Redesigning a minibinder for a Leucothrix toxin

The target is a type II toxin-antitoxin system RelE/ParE family toxin from Leucothrix, possibly one domain of it.

Target sequence: MEVRFTTPALTDLEELRSYLSTRSPSGLANVIRDIEATVKEIPGSINKGLRTPRDDVWEKISPKYQYRIPYYVRENIVYVLRVYHPRREPLNYEDIVNLT

Starting binder: MSKYEKFFELFLRILEGGEDIEDIEPKLSEEERKLMRELMDEAKEKYEKLPPSIRERLRSGGGKVSVPGEDDKTYTLEEIKFIFFYFFFSSRQ

Computed backbone of the complex, before any changes:
């Protein structure tokens, strides 16, 4: 099962890169590894993570840095919708639906 | 190991050490330097194929904007890694 990132998810990741690259380069590396490991587990995981207000959208949480990774599955593809940290930017699930 | 995987590992090691490319470049073998140059060129080509709104966001350090019609594109993890690499090394030059 393939994993793909939406444009909003790419934007989230670029903001995270921009924020951390000068403040904590080693932290950025660790966050990237944490997010990557979490995303790669989605296709084979029995545990879908947390339910969201949207029936088709589930949310994984990266174990080390607590990034929230809402996703949905369509036609055997995992679509990562956002990658965000609650302390920086609260997620609006109405926006998630409009982005699919 | 593919050249892309080897190169991304190097990128993460630079980040983990907190070192700049100027500190790492003398420690690279000639083969590693050649690989880095080849992947910079490839990453530049991939960057140029991104939608204009995304390219502007990545250049400016991440102002967030969603442009209608351009939000339909999706990216693989490998594409994201190359975009991160390109901006990291380009901004250090």
């Amino acid at each position: 099962m393939e994993v793909r990132f939406t444009t909003p998810a790419l934007t989230d990741l670029e903001e995270l890169r921009s924020y951390l690259s000068t403040r904590s380069p080693s932290g950025l590396a660790n966050v990237i590894r944490d997010i990557e490991a979490t995303v790669k587990e989605i296709p084979g995981s029995i545990n879908k993570g947390l339910r969201t207000p949207r029936d088709d959208v589930w949310e994984k949480i990266s174990p080390k840095y607590q990034y929230r990774i809402p996703y949905y599955v369509r036609e055997n593809i995992v679509y990562v919708l956002r990658v965000y940290h609650p302390r920086r930017e609260p997620l609006n699930y109405e926006d998630i639906v409009n982005l699919t | 190991m593919s050249k892309y995987e080897k190169f991304f590992e190097l990128f993460l090691r630079i980040l983990e050490g907190g070192e700049d490319i100027e500190d790492i470049e003398p420690k690279l073998s000639e083969e590693e330097r050649k690989l880095m140059r080849e992947l910079m060129d490839e990453a530049k080509e991939k960057y140029e194929k991104l939608p204009p709104s995304i390219r502007e966001r990545l250049r400016s350090g991440g102002g967030k904007v969603s442009v209608p019609g351009e939000d339909d594109k999706t990216y693989t993890l490998e594409e994201i890694k190359f975009i991160f690499f390109y901006f990291f090394f380009s901004s250090r030059q």

All structures and binding effects here come from a prediction model, not from laboratory measurements.

Problem: What does D71L, in helix 4, do to the starting binder, our initial baseline?

Solution: Predicted binding is about the same, so the baseline stays. Asp71 only grazes target Thr7 and Leu99. Leucine also approaches target Pro8 and Thr100, but apparently too loosely for its hydrophobic side chain to help.

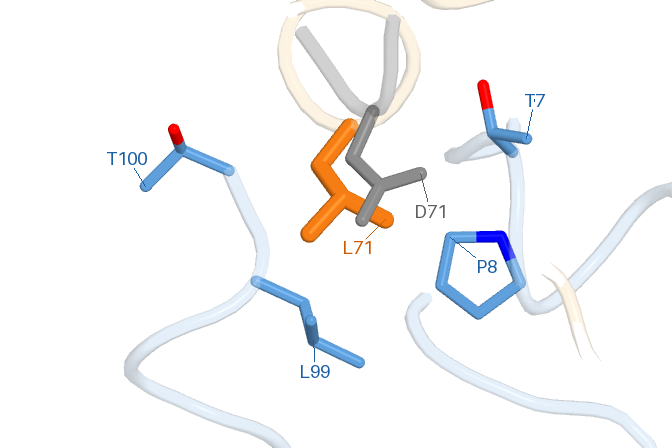
D71L near target Thr7, Pro8, Leu99 and Thr100, with the old side chain gray, the new one orange and target residues blue. The close-ups each come from a single predicted structure, whose polar contacts are dashed; the text counts only contacts that most of the models share.

Problem: How do F11D, E70Q and F84Y fare together?

Solution: The mutant is inferior by the score and is dropped. Its placement is uncertain, leaving only the old contacts as clues. Binder Phe11 brushes target Ile32, Glu70 has a backbone hydrogen bond with target Thr7, and Phe84, in helix 5, lies against target Leu13, Glu14, Arg17 and Ile32. Adding a charge and a hydroxyl near Ile32 may be costly.

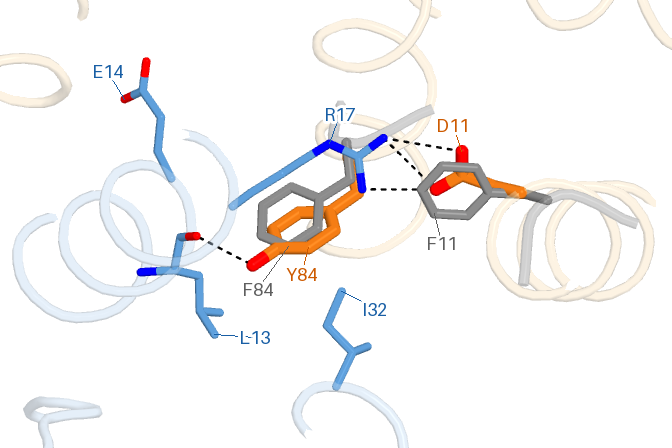
F84Y and F11D with target Leu13, Glu14, Arg17 and Ile32.

Problem: What about L15R, E79D and F84L?

Solution: The score is essentially level, and the baseline stands. In binder helix 1, Arg15 gives up leucine's contacts with target Leu28 and Ala29 but hydrogen-bonds to the backbone of target Ser21, perhaps in compensation. Binder Leu84 retains only target Arg17, and Asp79 loses a faint touch on target Arg4.

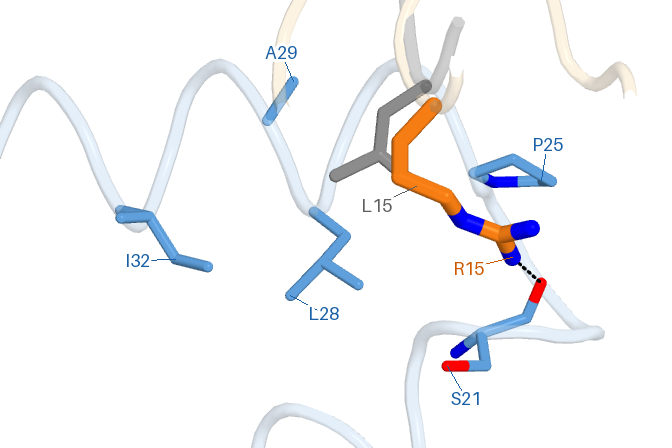
L15R with target Ser21, Pro25, Leu28, Ala29 and Ile32.

Problem: Does M40E, in binder helix 2, change anything?

Solution: Predicted binding is stronger, making this the new baseline. Neither methionine nor glutamate holds a target contact here, and binder Phe84 even loses touch with target Glu14. The contacts do not explain the gain.

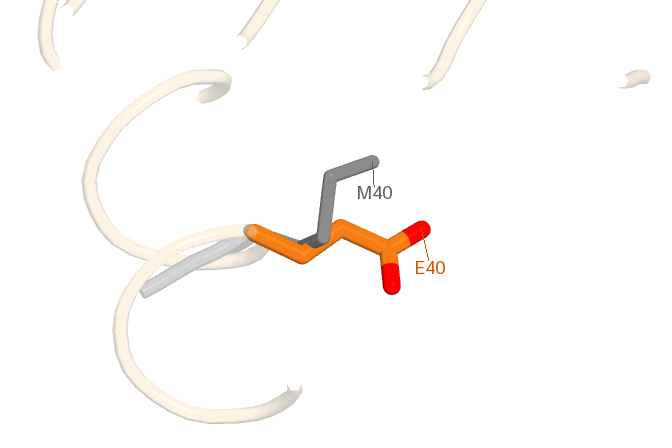
M40E, with no target residue close enough to draw.

Problem: What happens with K73V, T74I and F87K?

Solution: Predicted binding weakens, with no reliable placement, so the baseline is kept. Binder loop residues Lys73 and Thr74 normally hydrogen-bond to target Thr7 and Arg4, and isoleucine cannot supply threonine's side-chain bond. Binder Phe87 rests against target Glu14 and Arg17, where lysine might meet repulsion from the arginine. Any of these could contribute.

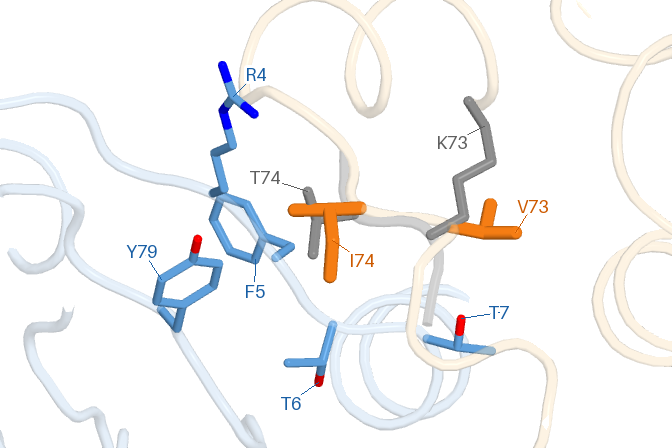
T74I and K73V with target Arg4, Phe5, Thr6, Thr7 and Tyr79.

Problem: How does the combination S66Y, D71L and F87L compare?

Solution: It is superior by the score and becomes the baseline. In a binder loop, Ser66 hardly reaches target Thr7, whereas tyrosine covers both Thr7 and Pro8. Binder Leu71 now settles against target Pro8 and Leu99, and Lys64 gains a salt bridge to target Glu89, while Leu87 has a looser hold than phenylalanine. Since D71L alone was neutral, the ring and leucine may cooperate around the proline.

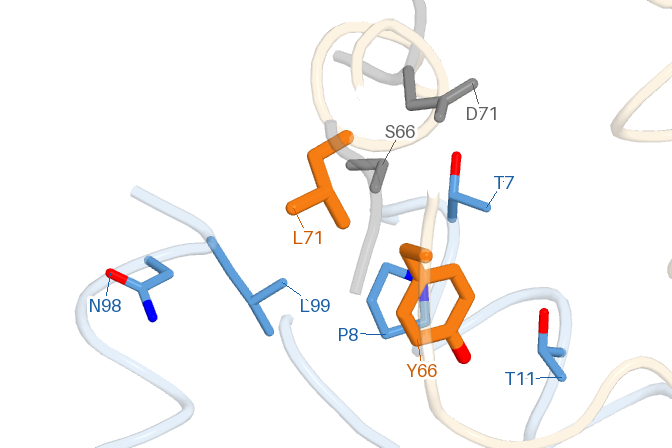
D71L and S66Y with target Thr7, Pro8, Thr11, Asn98 and Leu99.

Problem: What follows from L12V, R13M and Y75I?

Solution: Predicted binding is much weaker, and the mutant is discarded. Binder Leu12 spans target Ala29, Ile32 and Arg33, but the shorter valine reaches only Ala29. Binder Ile75 keeps the backbone hydrogen bond to target Phe5 but loses the ring's contacts with Thr7 and Leu10. Met13 drops a marginal contact with target Arg33. The binder also shifts, plausibly because two anchors shrink at once.

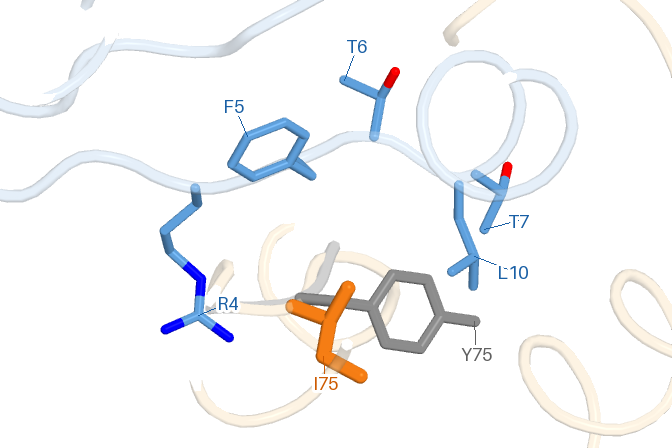
Y75I with target Arg4, Phe5, Thr6, Thr7 and Leu10.

Problem: Where do D20N, K73Q and L77M leave the design?

Solution: Predicted binding hardly changes, so none is retained. Binder position 20 stays off the interface, and Gln73 loses the backbone hydrogen bond to target Thr7. In binder helix 5, Met77 keeps leucine's contacts with target Phe5 and Glu36, though not Lys40. New hydrogen bonds from binder Tyr66 and Tyr75 may offset the losses, which include the Lys64 salt bridge.

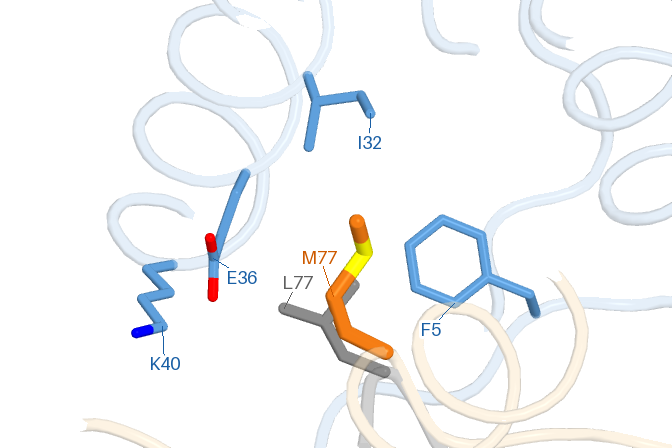
L77M with target Phe5, Ile32, Glu36 and Lys40.

Problem: What is the effect of E9R, L15A and E70R?

Solution: The mutant is far inferior by the score, has no trustworthy placement and is set aside. Binder Glu9 normally forms a salt bridge with target Arg33, which arginine would probably repel. Alanine offers less surface than Leu15 to target Leu28 and Ala29, and the Glu70 site beside target Thr7 also reverses charge.

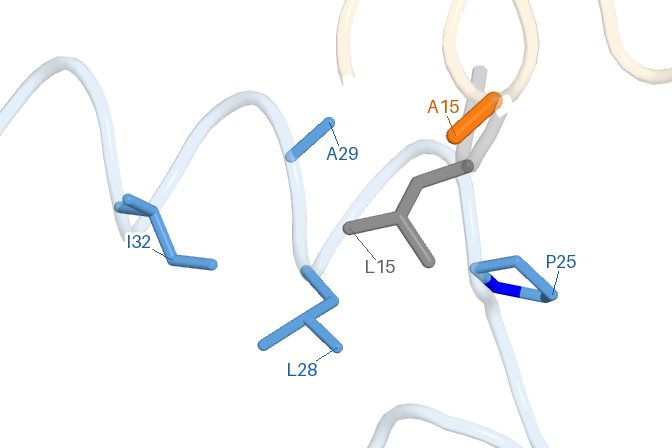
L15A laid onto the baseline pose, with target Pro25, Leu28, Ala29 and Ile32.

Problem: How do I54R, T74N and L87I perform?

Solution: They give much weaker predicted binding and are not kept. Binder Asn74 retains a hydrogen bond to target Arg4 but loses the backbone-mediated one and the contact with target Phe5. In binder helix 3, Arg54 gives up isoleucine's light touch on target Thr7 and Leu10, while position 87 remains marginal. The Lys64 salt bridge also disappears, so the cause may be shared.

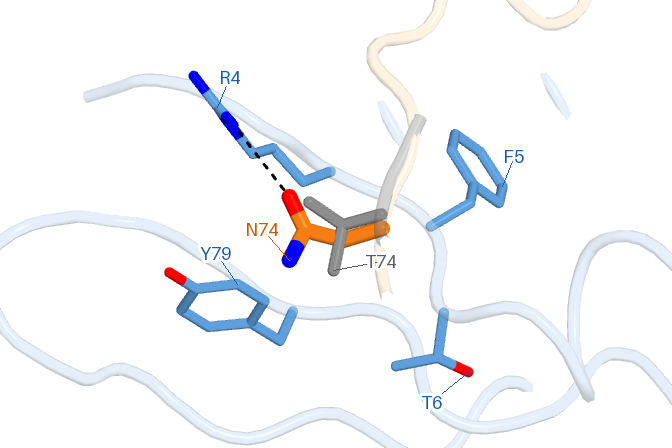
T74N with target Arg4, Phe5, Thr6 and Tyr79.

Problem: What comes of L15M, F84D and L87E?

Solution: By the score this mutant is far inferior, and the baseline holds. The model cannot place it with confidence. Methionine preserves the hydrophobic character of binder position 15, so suspicion falls more on the two acids. They replace nonpolar side chains near target Glu14, inviting repulsion, and Asp84 would poorly cover target Leu13.

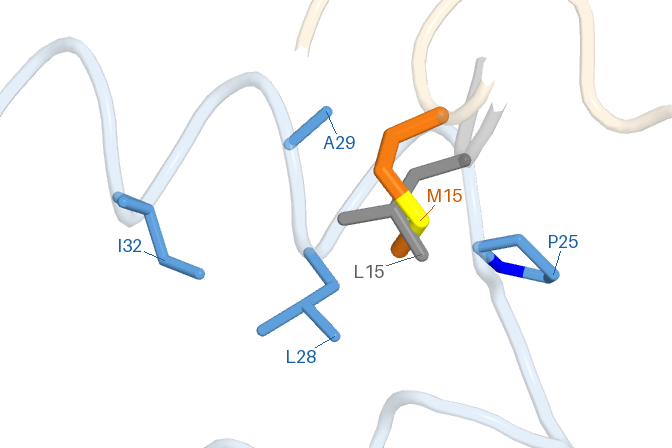
L15M with target Pro25, Leu28, Ala29 and Ile32.

Problem: What do I54Y, E70Y and L77R do?

Solution: Predicted binding is far weaker and the geometry unreliable, so the baseline stays. Binder Leu77 lies against target Phe5, Glu36 and Lys40. Arginine could pair with the glutamate, but would bring positive charge beside the ring and the lysine. The two tyrosines may also crowd target Thr7.

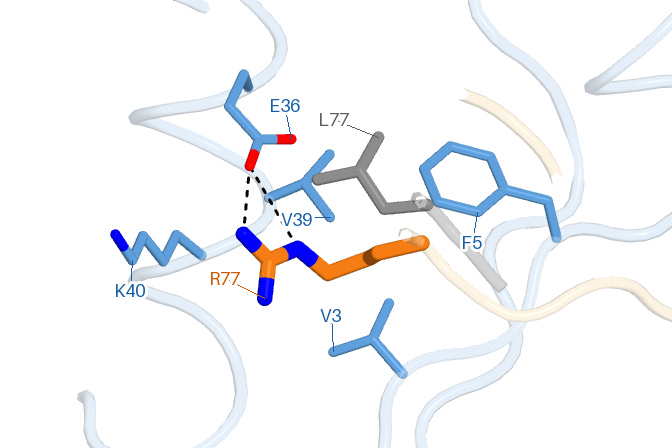
L77R with target Val3, Phe5, Glu36, Val39 and Lys40.

Problem: How does a mutant with R57E, K64R and E79D rank?

Solution: It is inferior by the score and is dropped. Binder Glu57 makes fuller contact with target Thr11, while Asp79 again loses target Arg4. Binder Arg64 abandons the salt bridge to target Glu89 and sits near the like-charged target Arg82. Trading attraction for repulsion is a plausible cause.

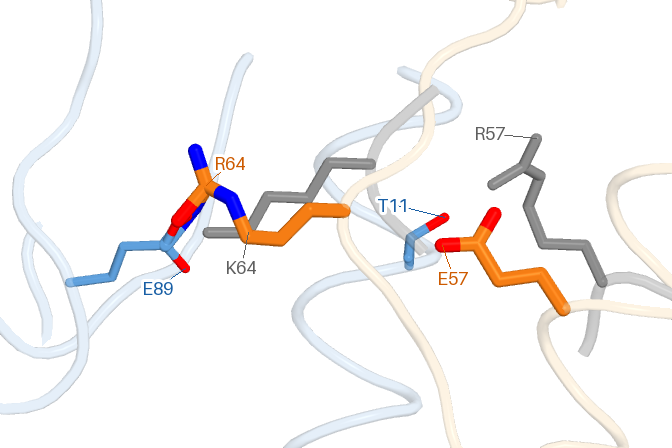
K64R and R57E with target Thr11 and Glu89.

Problem: What does E70A do on its own?

Solution: Predicted binding becomes much weaker, so glutamate stays. Alanine preserves the backbone hydrogen bond to target Thr7 and even adds contacts with Thr7 and Pro8. However, binder Tyr66 loses target Thr7, and Lys64 loses target Glu89. Glutamate may help organize this stretch of the binder, which could also bear on the earlier mutants that replace it.

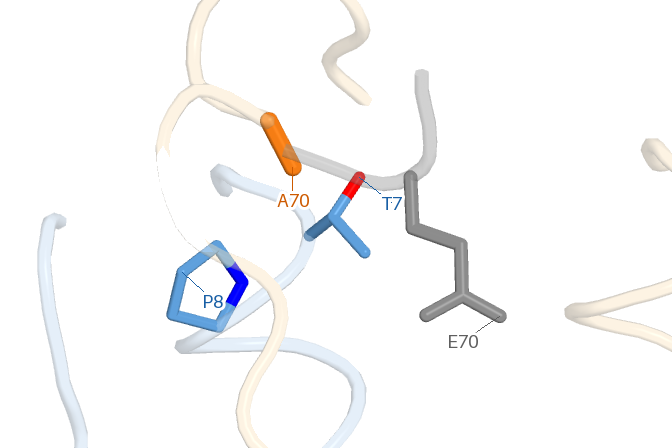
E70A with target Thr7 and Pro8, the old binder laid onto the new pose.

Problem: What about L15D, E16D and E70T?

Solution: This mutant is far inferior by the score, cannot be placed reliably and is discarded. Binder Asp15 would put a carboxylate against nonpolar target Leu28 and Ala29. Asp16 might be too short for the salt bridge Glu16 makes with target Arg33. Losing Glu70 could also be enough by itself.

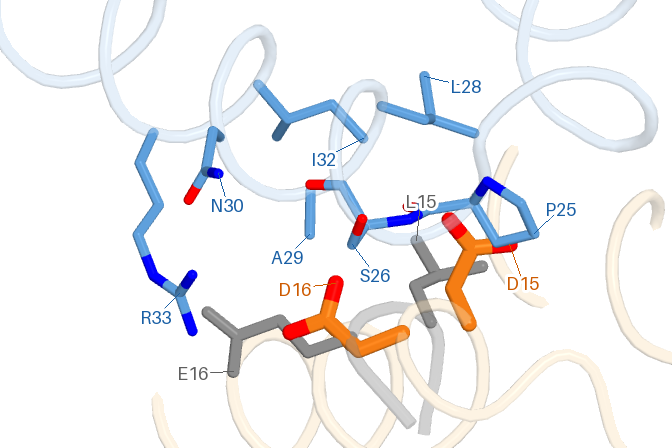
L15D and E16D laid onto the baseline pose, with target Pro25, Ser26, Leu28, Ala29, Ile32 and Arg33.

Problem: How does L15I alone compare?

Solution: Predicted binding is about equal, and leucine stays. Isoleucine covers the same target Leu28 and Ala29, although the backbone hydrogen bond to target Ser26 disappears. Keeping a similar hydrophobic side chain appears sufficient here.

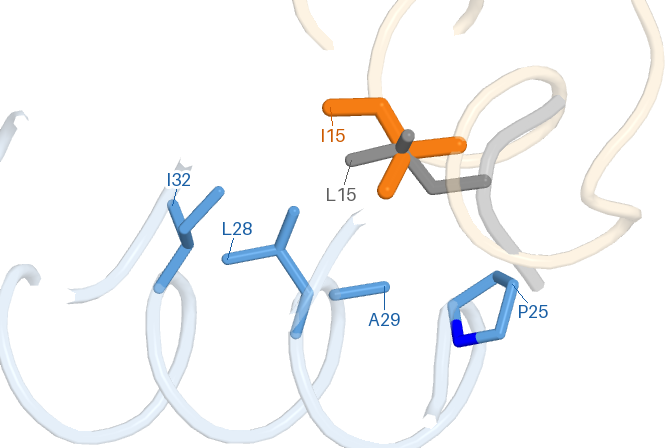
L15I with target Pro25, Leu28, Ala29 and Ile32.

Problem: What results from G18A, L77M and F84L?

Solution: The mutant is superior by the score and takes over as the baseline. Binder Met77 keeps target Phe5 and Glu36 and exchanges Lys40 for hydrophobic Val39. Binder Leu84 matches phenylalanine's contacts with target Leu13, Glu14 and Arg17. Ala18 makes no lasting contact, but may steady the end of helix 1. Both L77M and F84L appeared in neutral mutants, so no single replacement can take the credit.

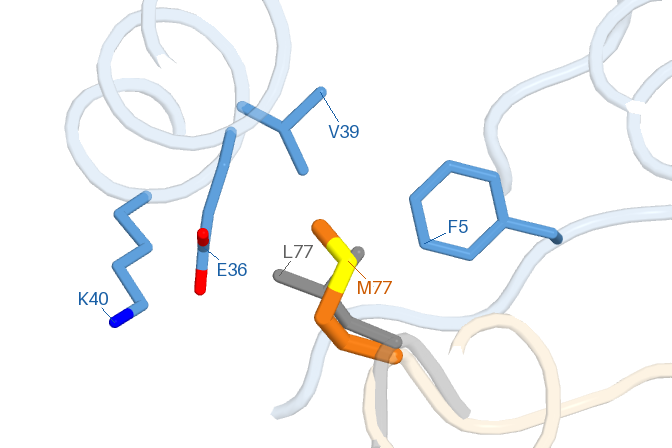
L77M with target Phe5, Glu36, Val39 and Lys40.

Problem: What do G17I, Y66F and T74E bring?

Solution: Predicted binding is stronger, and all three are carried forward. Binder Glu74 trades threonine's hydrogen bonds and wider contacts for a salt bridge with target Arg4, a charge pairing that neither isoleucine nor asparagine could offer. Phe66 stays on target Thr7 and Pro8, and leans against Thr11 instead of hydrogen-bonding to it. Binder Ile17 stays off the interface, but nearby Ala18 and Glu19 now engage target Pro25 and Ser24. The separate contributions are unresolved.

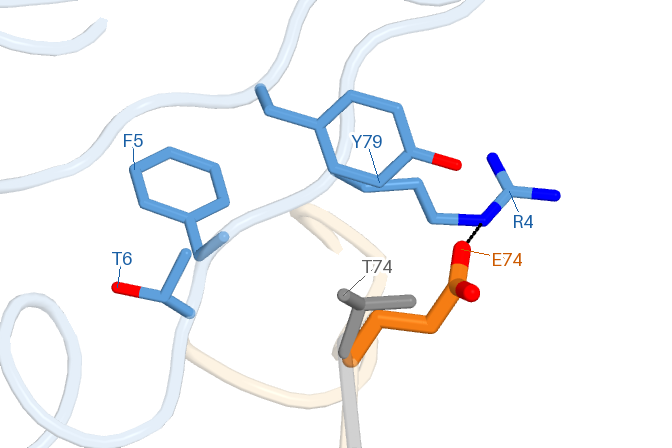
T74E with target Arg4, Phe5, Thr6 and Tyr79.

This mutant is the best overall, far superior to the start by the score and with a confidently predicted interface. It carries G17I, G18A, M40E, S66F, D71L, T74E, L77M, F84L and F87L.

Final binder: MSKYEKFFELFLRILEIAEDIEDIEPKLSEEERKLMRELEDEAKEKYEKLPPSIRERLRSGGGKVFVPGELDKEYTMEEIKFILFYLFFSSRQ

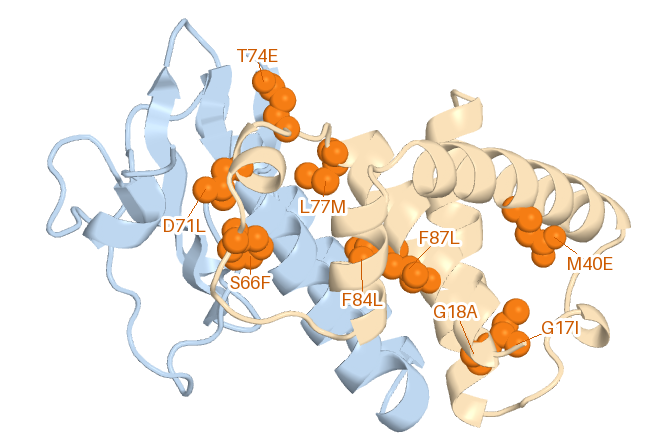
The final complex, with the target pale blue, the binder pale orange and side chains that differ from the start as orange spheres.

The predictions favor a broad hydrophobic contact surface. Binder Phe8, Phe11, Leu12 and Leu15 cover the target helix from Pro25 to Arg33, with isoleucine also tolerated at 15. Binder Tyr75, Met77, Ile80 and Leu84 cover target Phe5, Leu10, Leu13 and Val39, and Tyr75 adds a backbone hydrogen bond to Phe5. Around target Pro8, the favored pairing is an aromatic ring at binder position 66 with leucine at 71.

The favored design also matches charges at the edges: binder Glu16 with target Arg33, Glu74 with Arg4, Lys81 with Glu36 and, less consistently, Lys64 with Glu89. Binder Glu40 and Glu70 are preferred for reasons the contacts do not settle. The clearest thing to avoid is replacing Glu70. On the weaker evidence of combined replacements, the predictions also disfavor shrinking binder Leu12 and Tyr75, putting acids at 11, 15 or 84, and placing arginine at 9, 64 or 77, near the target's own positive charges.